# Design review of an antibody Fv against Maritimibacter CutA

A tryptophan on a strand, with glutamates nearby, was the landmark of this site on the divalent cation tolerance protein CutA from Maritimibacter. Every structure and binding outcome described here came from prediction, and none from measurement.

Target sequence: MTDAVEVQITYPDEAAAHGAAAMLVEARLIACGQVGRVTSVYTWEGAVEDEPEWLLTAKTLHAALPALAERVRASHPYDVPQITALPVAWSTPDYLAWIAESVDA

Starting Fv: VH: QVHLEESGGGLVKPGGSLRLSCVASGFTFSKKGMSWIRQAPGKGLEWLSYINKLGNRISNADSMKGRFTISRDNARSSLYLQVHSLRVEDTAVYYCARYWREGSQGALYLDHWGQGTLVTVSS VL: QSALTQPPSASGTPGQRVTISCSGSSSIIGTGKLHWYQQLPGTAPKLLIYSDIFRASGVPDRFSGSRSGTSASLAISGLRSEDEADYYCAAWDRRRSRFVFGTGTKVTVL

Backbone model:
């Protein structure tokens, strides 16, 4: 197991996701983020919804998660945003070193 | 362009009834939740009721206690508030407003309001 | 009794910064986002800030929202005479399925 994590954060539009990635990189809370369009399917008030959302996939360190989550919650338009961390089981050593150098934990 | 227009207000005596209407245009009415809000002269905003987009989930303020009934007709893009047993303290401007929610976990907030309809209750 | 409390008034001179606080129980502010509404005299309320910090379309950037724990604030920088209005914070109470308005703040431009 590495000290790195991949964090997924969902946004309602591309500008929000891109702005969040830039803000979090600048704050040194993530090393990088990829923004992709996804289709979200879920039930709300008795109906199945099918709509676009934007997924920010960020690379950071496990130790940064509390500060990251607090910053995201403060700047996110959702009541209960998806902020989920997946452990990085393996990556190349140079990439792991780069993540560690980019993040203030 | 989103537009909400209330009607049905007027002067009524205590104990009377009114049916307030709100006609919506410029958006798909059947996809949005709605509320009625009122404001007594010189007072703050008072939320009265919420109805979801399907009309099958309703939440009411305690002040409505069986005297006010919210409903909607999605085919006519219309929201209604039936008010019964009116009292002098029900004198207010009554607004309809549209909820916005975007995304799977979006917050609900009122993003557009009508101009209001005045209900005056006096003898 | 409102679950969201604001000062009844605030004032400033043109060009100054005015802040308006909004406080409430953790069951309202601690579980959801806060919104701000402007009501100019004789008009319907208008959405100003949503989800704590986001400006609604057409709102000048001299209006800003902020949040610290269970306390939120609306700031008006570069105060102008047209900012004289009533301001309300508001939130959706997810647990009770109810919308809650703050007590309101009258801003006066001196």
């Amino acid at each position: 197991m590495t000290d790195a994590v991949e964090v997924q954060i969902t946004y309602p539009d591309e500008a929000a996701a891109h702005g969040a990635a830039a803000m979090l990189v600048e704050a040194r809370l993530i090393a990088c983020g990829q923004v992709g369009r996804v289709t979200s399917v879920y039930t709300w008030e008795g109906a199945v919804e099918d709509e676009p959302e934007w997924l920010l996939t960020a690379k950071t360190l496990h130790a940064a998660l509390p500060a990251l989550a607090e910053r995201v919650r403060a700047s996110h338009p959702y009541d209960v945003p998806q902020i989920t961390a997946l452990p990085v089981a393996w990556s190349t050593p140079d990439y792991l070193a780069w993540i560690a150098e980019s993040v203030d934990a | 362009q989103v537009h909400l227009e209330e009607s049905g207000g007027g002067l009524v005596k205590p104990g009377g009834s009114l049916r307030l209407s709100c006609v919506a245009s410029g958006f798909t009415f059947s996809k949005k939740g709605m509320s009625w809000i009122r404001q007594a002269p010189g007072k703050g905003l008072e939320w009265l009721s919420y109805i979801n987009k399907l009309g099958n989930r309703i939440s009411n303020a305690d002040s409505m206690k069986g005297r006010f009934t919210i409903s909607r007709d999605n085919a006519r893009s219309s929201l209604y508030l039936q008010v019964h047993s009116l009292r002098v303290e029900d004198t207010a401007v009554y607004y309809c407003a549209r909820y916005w929610r975007e995304g799977s976990q979006g917050a609900l907030y009122l993003d557009h309001w009508g101009q209001g309809t005045l209900v005056t209750v006096s003898s | 009794q409102s679950a969201l409390t604001q000062p009844p008034s605030a004032s400033g001179t043109p060009g100054q910064r005015v802040t308006i606080s909004c406080s409430g129980s953790s069951s309202i502010i601690g579980t959801g986002k806060l919104h701000w509404y402007q009501q100019l005299p004789g008009t319907a309320p208008k959405l100003l800030i949503y989800s704590d910090i986001f400006r609604a379309s057409g709102v000048p950037d001299r209006f800003s929202g902020s949040r610290s724990g269970t306390s939120a604030s609306l700031a008006i920088s570069g105060l102008r005479s047209e900012d004289e209005a009533d301001y309300y914070c508001a939130a959706w109470d997810r647990r009770r399925s109810r919308f809650v308005f703050g007590t309101g703040t009258k801003v006066t431009v001196l």

Numbering is sequential along each chain and follows no antibody scheme. Binder residues are labelled heavy or light, and unlabelled residues belong to the target.

In the starting model, the landmark Trp44 lay against heavy Arg101 and heavy Leu108 of CDR-H3, while CDR-H2 met Glu45 and Glu49. The light chain covered a helix end and the following loop, from Arg73 to Asp79. This design served as the first lead.

Round 1. Carrying heavy Asn52 to Tyr, heavy Gly103 to Lys and heavy Gly106 to Arg, the binder was predicted to bind worse than the current lead. In CDR-H3, the heavy Gly103 backbone had hydrogen-bonded to Tyr42 and Glu51, while heavy Gly106 had grazed Tyr78 and Asp79. Heavy Asn52 in CDR-H2 had just reached Glu45. The variant could not be placed reliably, so crowding by the three larger side chains was only a plausible explanation.

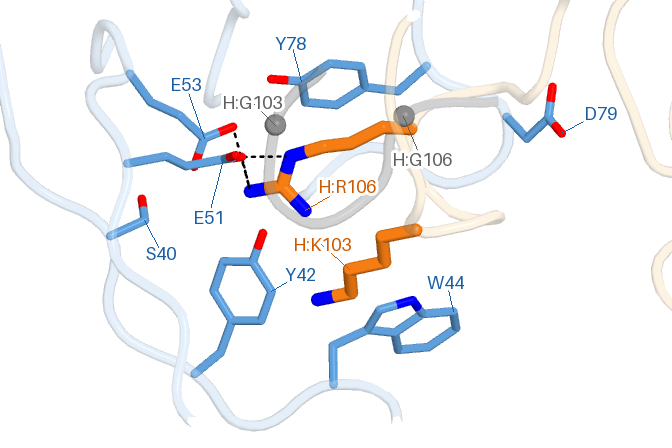
Heavy Gly106 to Arg and heavy Gly103 to Lys near Tyr42, Glu51, Tyr78 and Asp79, with old side chains gray, new ones orange and target residues blue. In every panel, a dashed line is a polar contact in that particular model; the text follows the consensus of the predictions, so the two can differ.

Round 2. Under light Gly32 to Asn, predicted affinity for the target went up. This CDR-L1 position only brushed Asp79 before and after, but light Arg94 now packed against that aspartate as well as forming a salt bridge with it. Asparagine is less flexible than glycine and may have steadied the surrounding loops. The variant became the current lead.

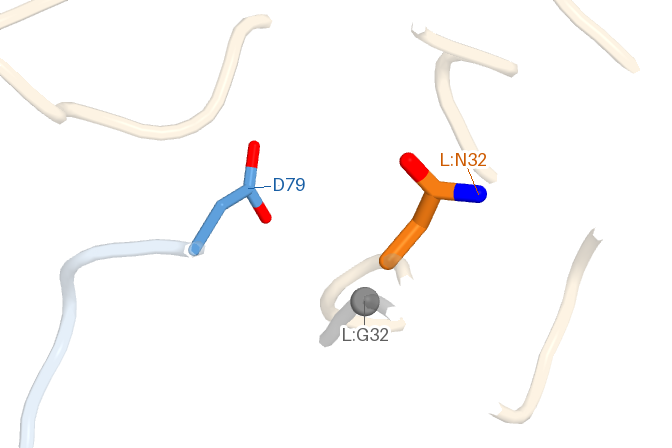
Light Gly32 to Asn beside Asp79.

Round 3. With light Asn32 to Tyr in place, modelled binding was weaker than for the current lead. The ring made fuller contact with Asp79, but light Arg94 stopped packing there, and heavy Gly103 lost both backbone hydrogen bonds. The added bulk may have shifted how the whole Fv sat. Light Asn32 was retained.

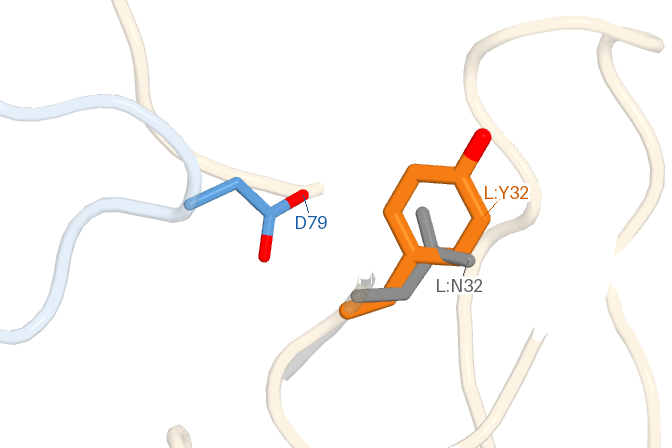
Light Asn32 to Tyr beside Asp79.

Round 4. The computed verdict on heavy Asn56 to Pro, heavy Arg101 to Lys and heavy Gly106 to Arg was that binding worsened. Heavy Lys101 kept the Trp44 contact and added a hydrogen bond and packing with Tyr42, plus a salt bridge to Glu51. Meanwhile, Glu51 lost its bond to heavy Gly103. Heavy Pro56 gave up a faint CDR-H2 contact with Glu45, and heavy Arg106 only skimmed Trp44 and Asp79. The new charge pair apparently could not offset the other changes, and the set was dropped.

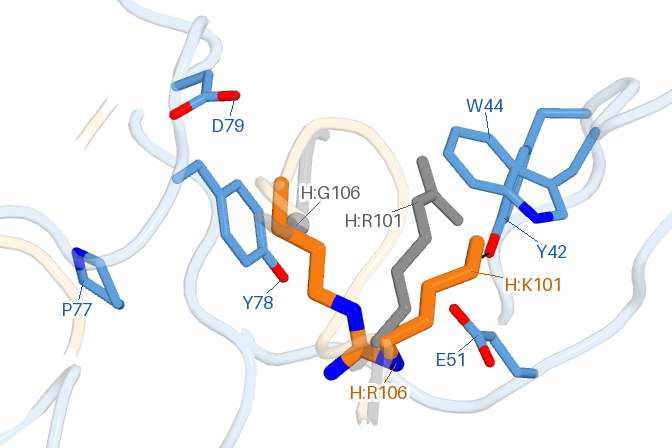
Heavy Arg101 to Lys and heavy Gly106 to Arg among Tyr42, Trp44, Glu51 and Asp79.

Round 5. The variant with heavy Arg57 to Ile, heavy Arg101 to Pro and heavy Glu102 to Arg was set against the current lead, and its predicted binding was inferior. Heavy Ile57 still lay against Glu45, and heavy Arg102 left Pro12 for Tyr78 and a salt bridge with Glu53. Heavy Pro101, however, lost hold of Trp44, and both heavy Gly103 hydrogen bonds disappeared. Proline restricts the backbone and may have distorted CDR-H3, though it was not tested alone. None of the three was kept.

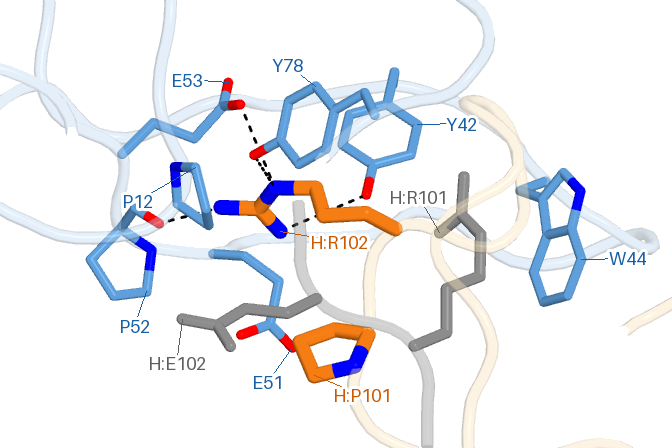
Heavy Glu102 to Arg and heavy Arg101 to Pro with Pro12, Trp44, Glu53 and Tyr78.

Round 6. Together, heavy Ser104 to Thr, heavy Gln105 to Gly and heavy Ala107 to Ser left predicted affinity about unchanged. Within CDR-H3, heavy Thr104 preserved the hydrogen bonds to Glu53, and heavy Ser107 added one to Asp79. Heavy Gly105 gave up packing on Tyr78 and Val80 but bonded to the backbone of Val80 as well as Asp79. Elsewhere, CDR-H2 gained contacts and light Ile53 left Ser75. Gains and losses seemed to cancel, and the current lead stood.

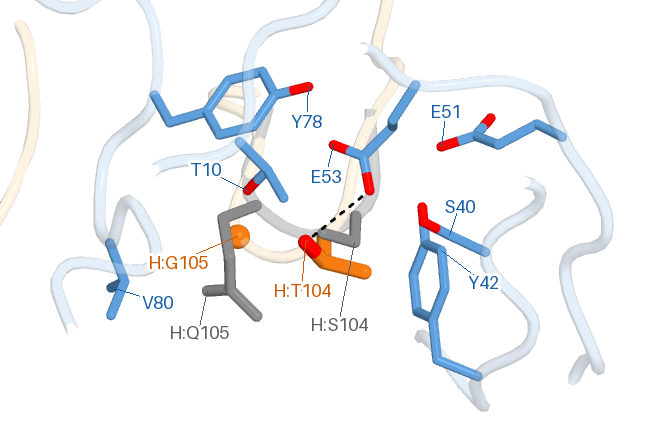
Heavy Ser104 to Thr and heavy Gln105 to Gly near Tyr42, Glu53, Tyr78 and Val80.

Round 7. Carrying heavy Glu102 to His, light Ile53 to Phe and light Arg94 to Lys, the binder was predicted to bind far worse than the current lead. The histidine stayed on Pro12 and added a hydrogen bond to Asp13, and the phenylalanine kept the CDR-L2 contact with Ser75. In CDR-L3, light Lys94 touched Asp79 without the salt bridge that arginine had made. Heavy Gly103 also lost both hydrogen bonds, and light Lys33 lost its bond to Arg73. Polar losses across both chains probably explained the fall, and the set was discarded.

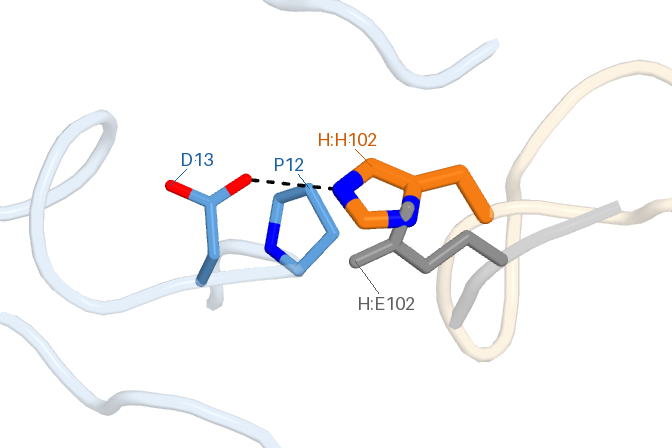
Heavy Glu102 to His beside Pro12 and Asp13.

Round 8. Under heavy Arg57 to Lys, light Ser51 to His and light Ile53 to Glu, computed affinity went down sharply. Heavy Arg57 had rested on Glu45 and light Ile53 on Ser75, while the small light Ser51 had hydrogen-bonded to the Pro77 backbone. No dependable model of the complex emerged. Histidine may have been too large beside Pro77, or glutamate unwelcome on an acidic target. The current lead was unchanged.

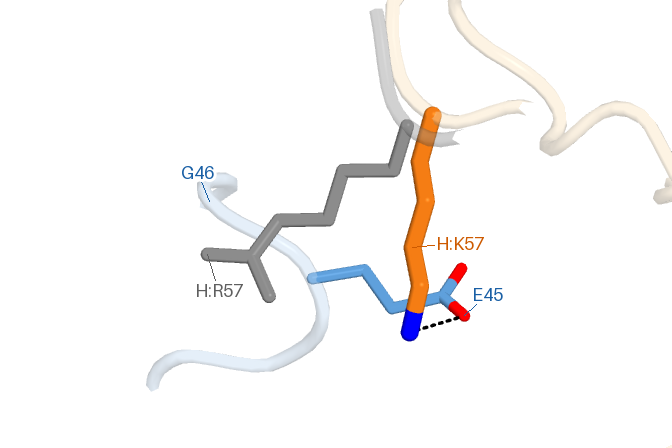
Heavy Arg57 to Lys near Glu45 and Gly46.

Round 9. With heavy Asn52 to Leu, heavy Arg57 to Met and light Asn32 to Gly in place, predicted binding was far weaker than for the current lead. The heavy mutations made two polar neighbours of Glu45 hydrophobic, and the light mutation undid round 2 beside Asp79. Either change could have contributed, but the binding geometry was too uncertain to tell. All three mutations were dropped.

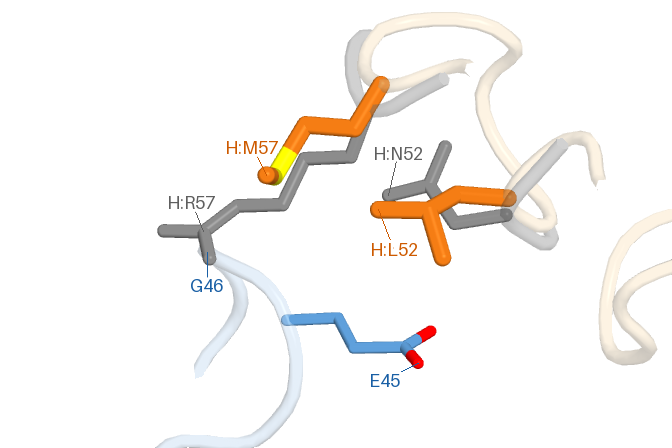
Heavy Asn52 to Leu and heavy Arg57 to Met near Glu45 and Gly46.

Round 10. For heavy Leu54 to Met, heavy Gly103 to Phe and light Arg94 to Ser, the computed verdict was much worse binding. Heavy Leu54 had only grazed Ala47, but heavy Gly103 had held its backbone against Tyr42 and Glu51, where a ring might not fit. Serine also removed the charge that had paired with Asp79. The variant had no trustworthy placement to check either explanation against, and it was set aside.

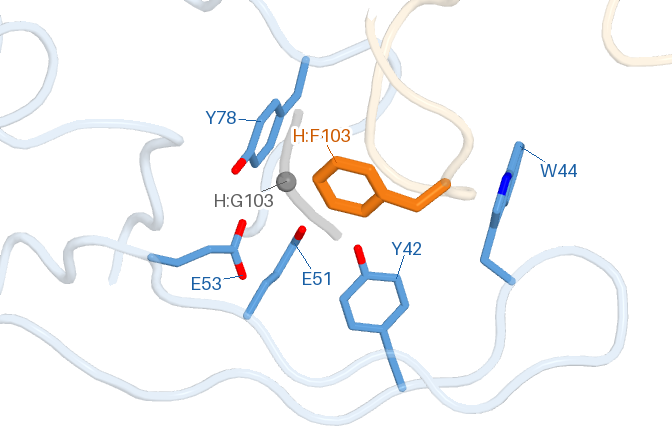
Heavy Gly103 to Phe, laid onto the earlier design's pose, among Tyr42, Trp44, Glu51 and Tyr78.

Round 11. The light Lys33 to Phe variant was compared with the current lead, and its predicted binding was far inferior. This CDR-L1 lysine had hydrogen-bonded to the backbones of Arg73 and His76, lain along Tyr78 and Asp79, and bonded to Asp79 through its own backbone. Carbonyls exposed at a helix end suit a positively charged donor, a role phenylalanine cannot fill. The variant gave no reliable complex to confirm that reasoning, but the loss belonged to this mutation alone. The lysine stayed.

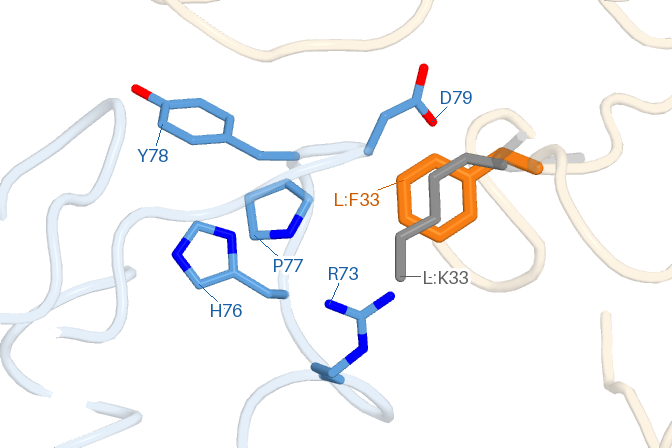
Light Lys33 to Phe with Arg73, His76, Tyr78 and Asp79.

Round 12. In combination, heavy Arg57 to Lys, heavy Arg101 to Thr and heavy Glu102 to Asp greatly lowered predicted affinity. The original residues had rested against Glu45, Trp44 and Pro12, respectively. Each replacement was shorter and may have fallen out of reach, although the new contacts could not be modelled with confidence. None was carried forward.

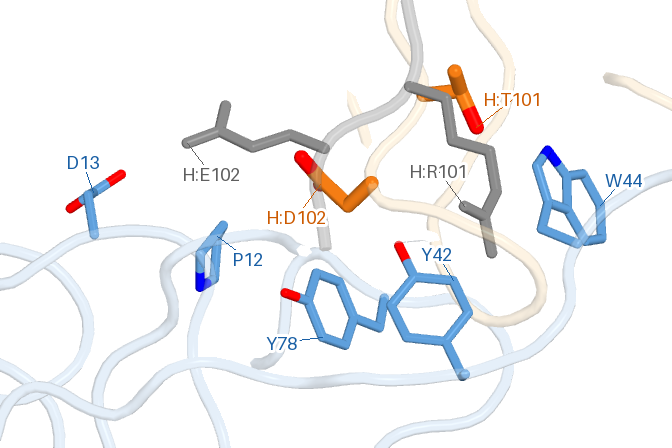
Heavy Glu102 to Asp and heavy Arg101 to Thr near Pro12, Asp13, Tyr42 and Trp44.

Round 13. Carrying heavy Tyr50 to Ser, the binder was expected to bind worse than the current lead. The CDR-H2 tyrosine had offered Glu45 both packing and a hydrogen bond, whereas serine made no lasting contact, presumably because its hydroxyl could not reach. Heavy Asn52 engaged Glu45 and heavy Tyr99 met Trp44, but heavy Gly103 lost Glu51 and light Phe54 lost Ser75. The tyrosine was retained.

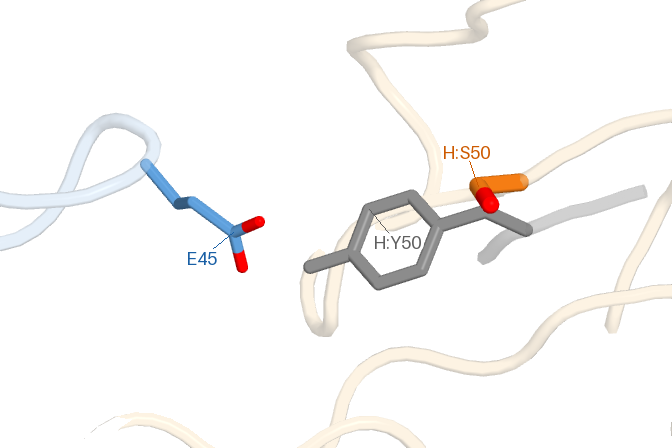
Heavy Tyr50 to Ser beside Glu45.

Round 14. Under heavy Arg57 to Ile, heavy Glu102 to Lys and light Ser97 to Arg, predicted affinity went up. Where glutamate had simply rested on Pro12, heavy Lys102 also hydrogen-bonded to the Pro12 and Pro52 backbones and lay against Glu51 and Tyr78. Light Arg97 brought an idle CDR-L3 position into a salt bridge with Glu45, and heavy Ile57 maintained the packing there. Heavy Arg101 gained a salt bridge to Glu49, although heavy Ser104 lost its bonds to Glu53. Better placement of positive charge on an acidic surface was a likely cause, but no mutation could be credited alone. All three entered the current lead.

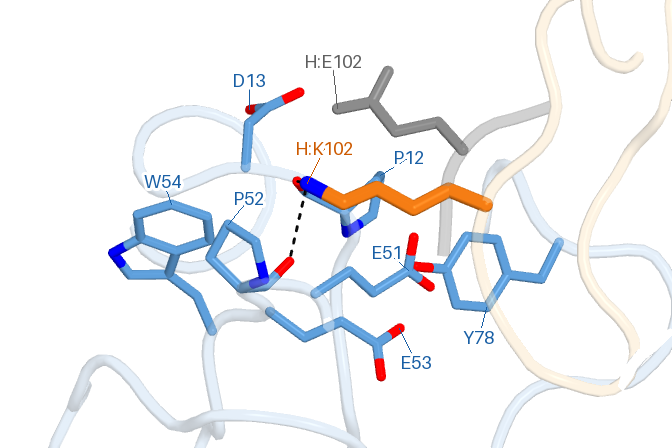
Heavy Glu102 to Lys among Pro12, Glu51, Pro52 and Tyr78.

Round 15. With heavy Lys32 to Tyr, heavy Gln105 to Gly and light Thr31 to Leu in place, modelled binding was stronger than for the current lead. Heavy Gly105 kept the backbone bonds to Asp79 and Val80 while giving up packing on Val80, which light Arg94 now reached in place of its packing on Asp79. Heavy position 32 in CDR-H1 remained off the target, and light Leu31 came just within reach of Asp79. CDR-H2 gained packing on Glu45 and Gly46, while heavy Arg101 lost its bridge to Glu49. These exchanges did not clearly explain the gain, and the same glycine had been part of a neutral set in round 6. The variant became the current lead.

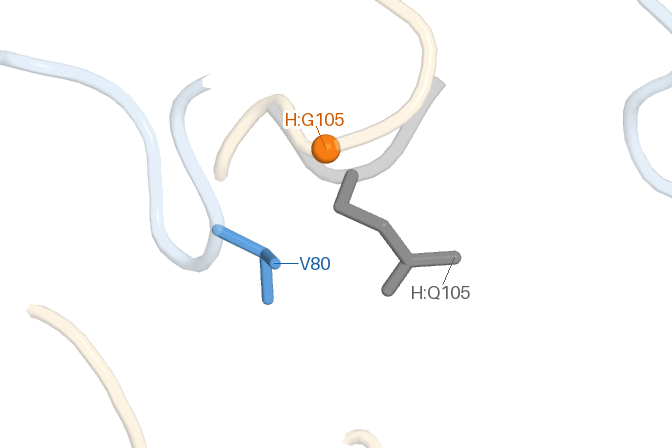
Heavy Gln105 to Gly beside Val80.

Round 16. The computed verdict on light Ile28 to Leu was that binding held steady. Neither isomer made a lasting target contact from this CDR-L1 position. The packing just gained on Glu45, Gly46 and Val80 disappeared, which suggested that it contributed little. The mutation was not adopted.

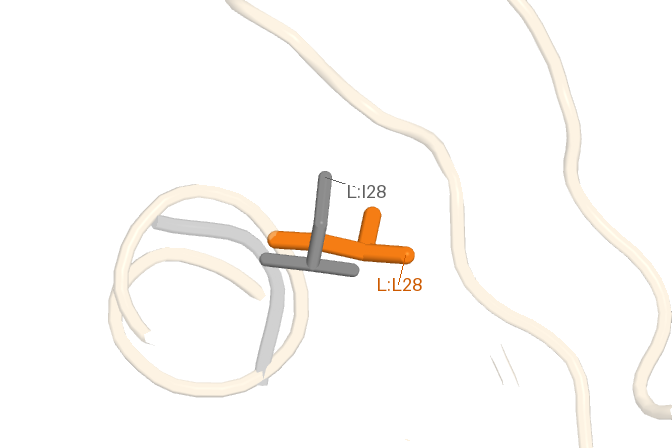
Light Ile28 to Leu, with no target residue close enough to draw.

Round 17. The variant with heavy Gly33 to Ala, light Ile28 to Leu and light Ile29 to Met was set against the current lead, and its predicted binding was about the same. All three positions, in CDR-H1 and CDR-L1, lacked stable target contacts before and after. Only the packing of light Arg94 on Val80 was lost, again at no apparent cost. The current lead stood.

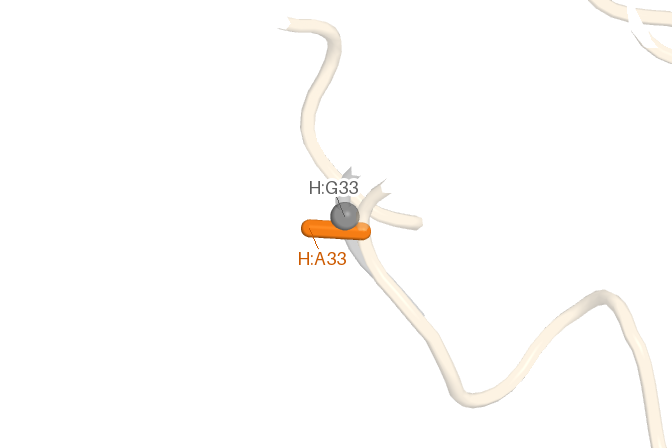
Heavy Gly33 to Ala, with no target residue within drawing range.

Round 18. Taken together, heavy Ile57 to Glu, heavy Lys102 to Arg and light Lys33 to His lowered predicted affinity steeply. Heavy Glu57 still touched Glu45, now bringing like charges together. Heavy Arg102 abandoned the Pro12 and Pro52 backbones for Trp44. Light His33 bonded to the His76 and Tyr78 backbones but no longer reached Arg73. Any of these could have hurt, and the return of the heavy Ser104 bonds to Glu53 did not compensate. The set was rejected.

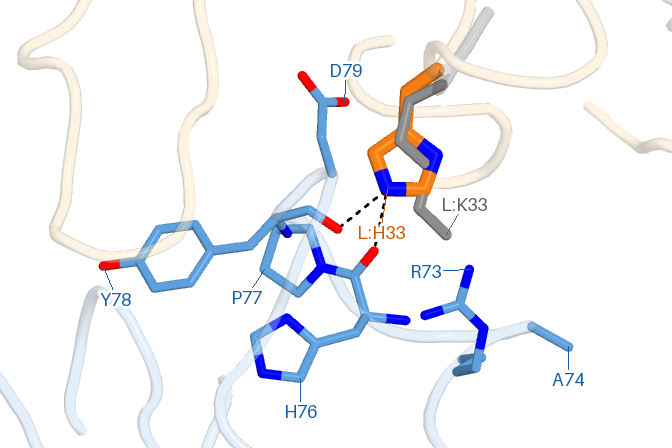
Light Lys33 to His with Arg73, His76, Tyr78 and Asp79.

The best design overall came from round 15 and was predicted to bind far better than the start, with a confidently modelled interface. Its heavy chain carried Lys32 to Tyr, Arg57 to Ile, Glu102 to Lys and Gln105 to Gly. Its light chain carried Thr31 to Leu, Gly32 to Asn and Ser97 to Arg.

Final Fv: VH: QVHLEESGGGLVKPGGSLRLSCVASGFTFSKYGMSWIRQAPGKGLEWLSYINKLGNIISNADSMKGRFTISRDNARSSLYLQVHSLRVEDTAVYYCARYWRKGSGGALYLDHWGQGTLVTVSS VL: QSALTQPPSASGTPGQRVTISCSGSSSIIGLNKLHWYQQLPGTAPKLLIYSDIFRASGVPDRFSGSRSGTSASLAISGLRSEDEADYYCAAWDRRRRRFVFGTGTKVTVL

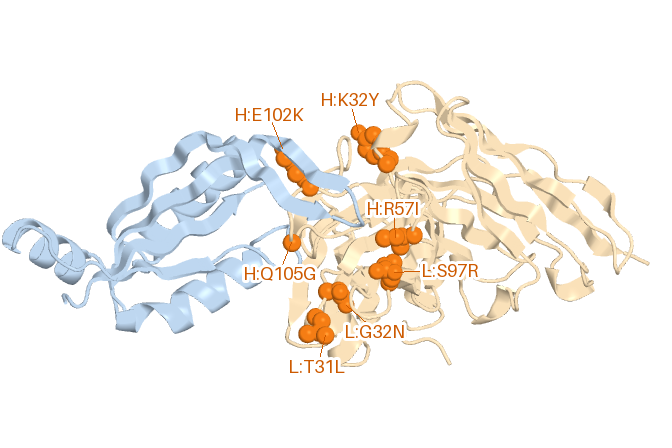
The final complex, with the target pale blue, the binder pale orange and side chains that differ from the start as orange spheres.

The predictions favored a binder that paired with the target's exposed backbone and offered well-placed donors and positive charges to its acidic residues. The clearest evidence came from single mutations. These supported light Lys33 at the helix end around Arg73 and His76, and heavy Tyr50 with its long reach to Glu45. They also favored asparagine over glycine or tyrosine at light position 32, beside Asp79.

Grouped mutations gave more tentative support to heavy Arg101 against Trp44, heavy Lys102 at the Pro12 and Pro52 backbones, and light Arg97 with heavy Ile57 around Glu45. Glycine sufficed at heavy position 105, where the backbone did the bonding. Heavy Gly103 appeared worth protecting, since predicted binding fell whenever it was replaced or lost a hydrogen bond.

The predictions went against sets that put bulk at heavy positions 103 and 106 or light position 51, replaced light Arg94, or added glutamate at heavy position 57 or light position 53. Every set containing a swap between lysine and arginine also fared worse, so the favored side chain seemed to need a suitable reach and hydrogen-bond geometry as well as a suitable charge.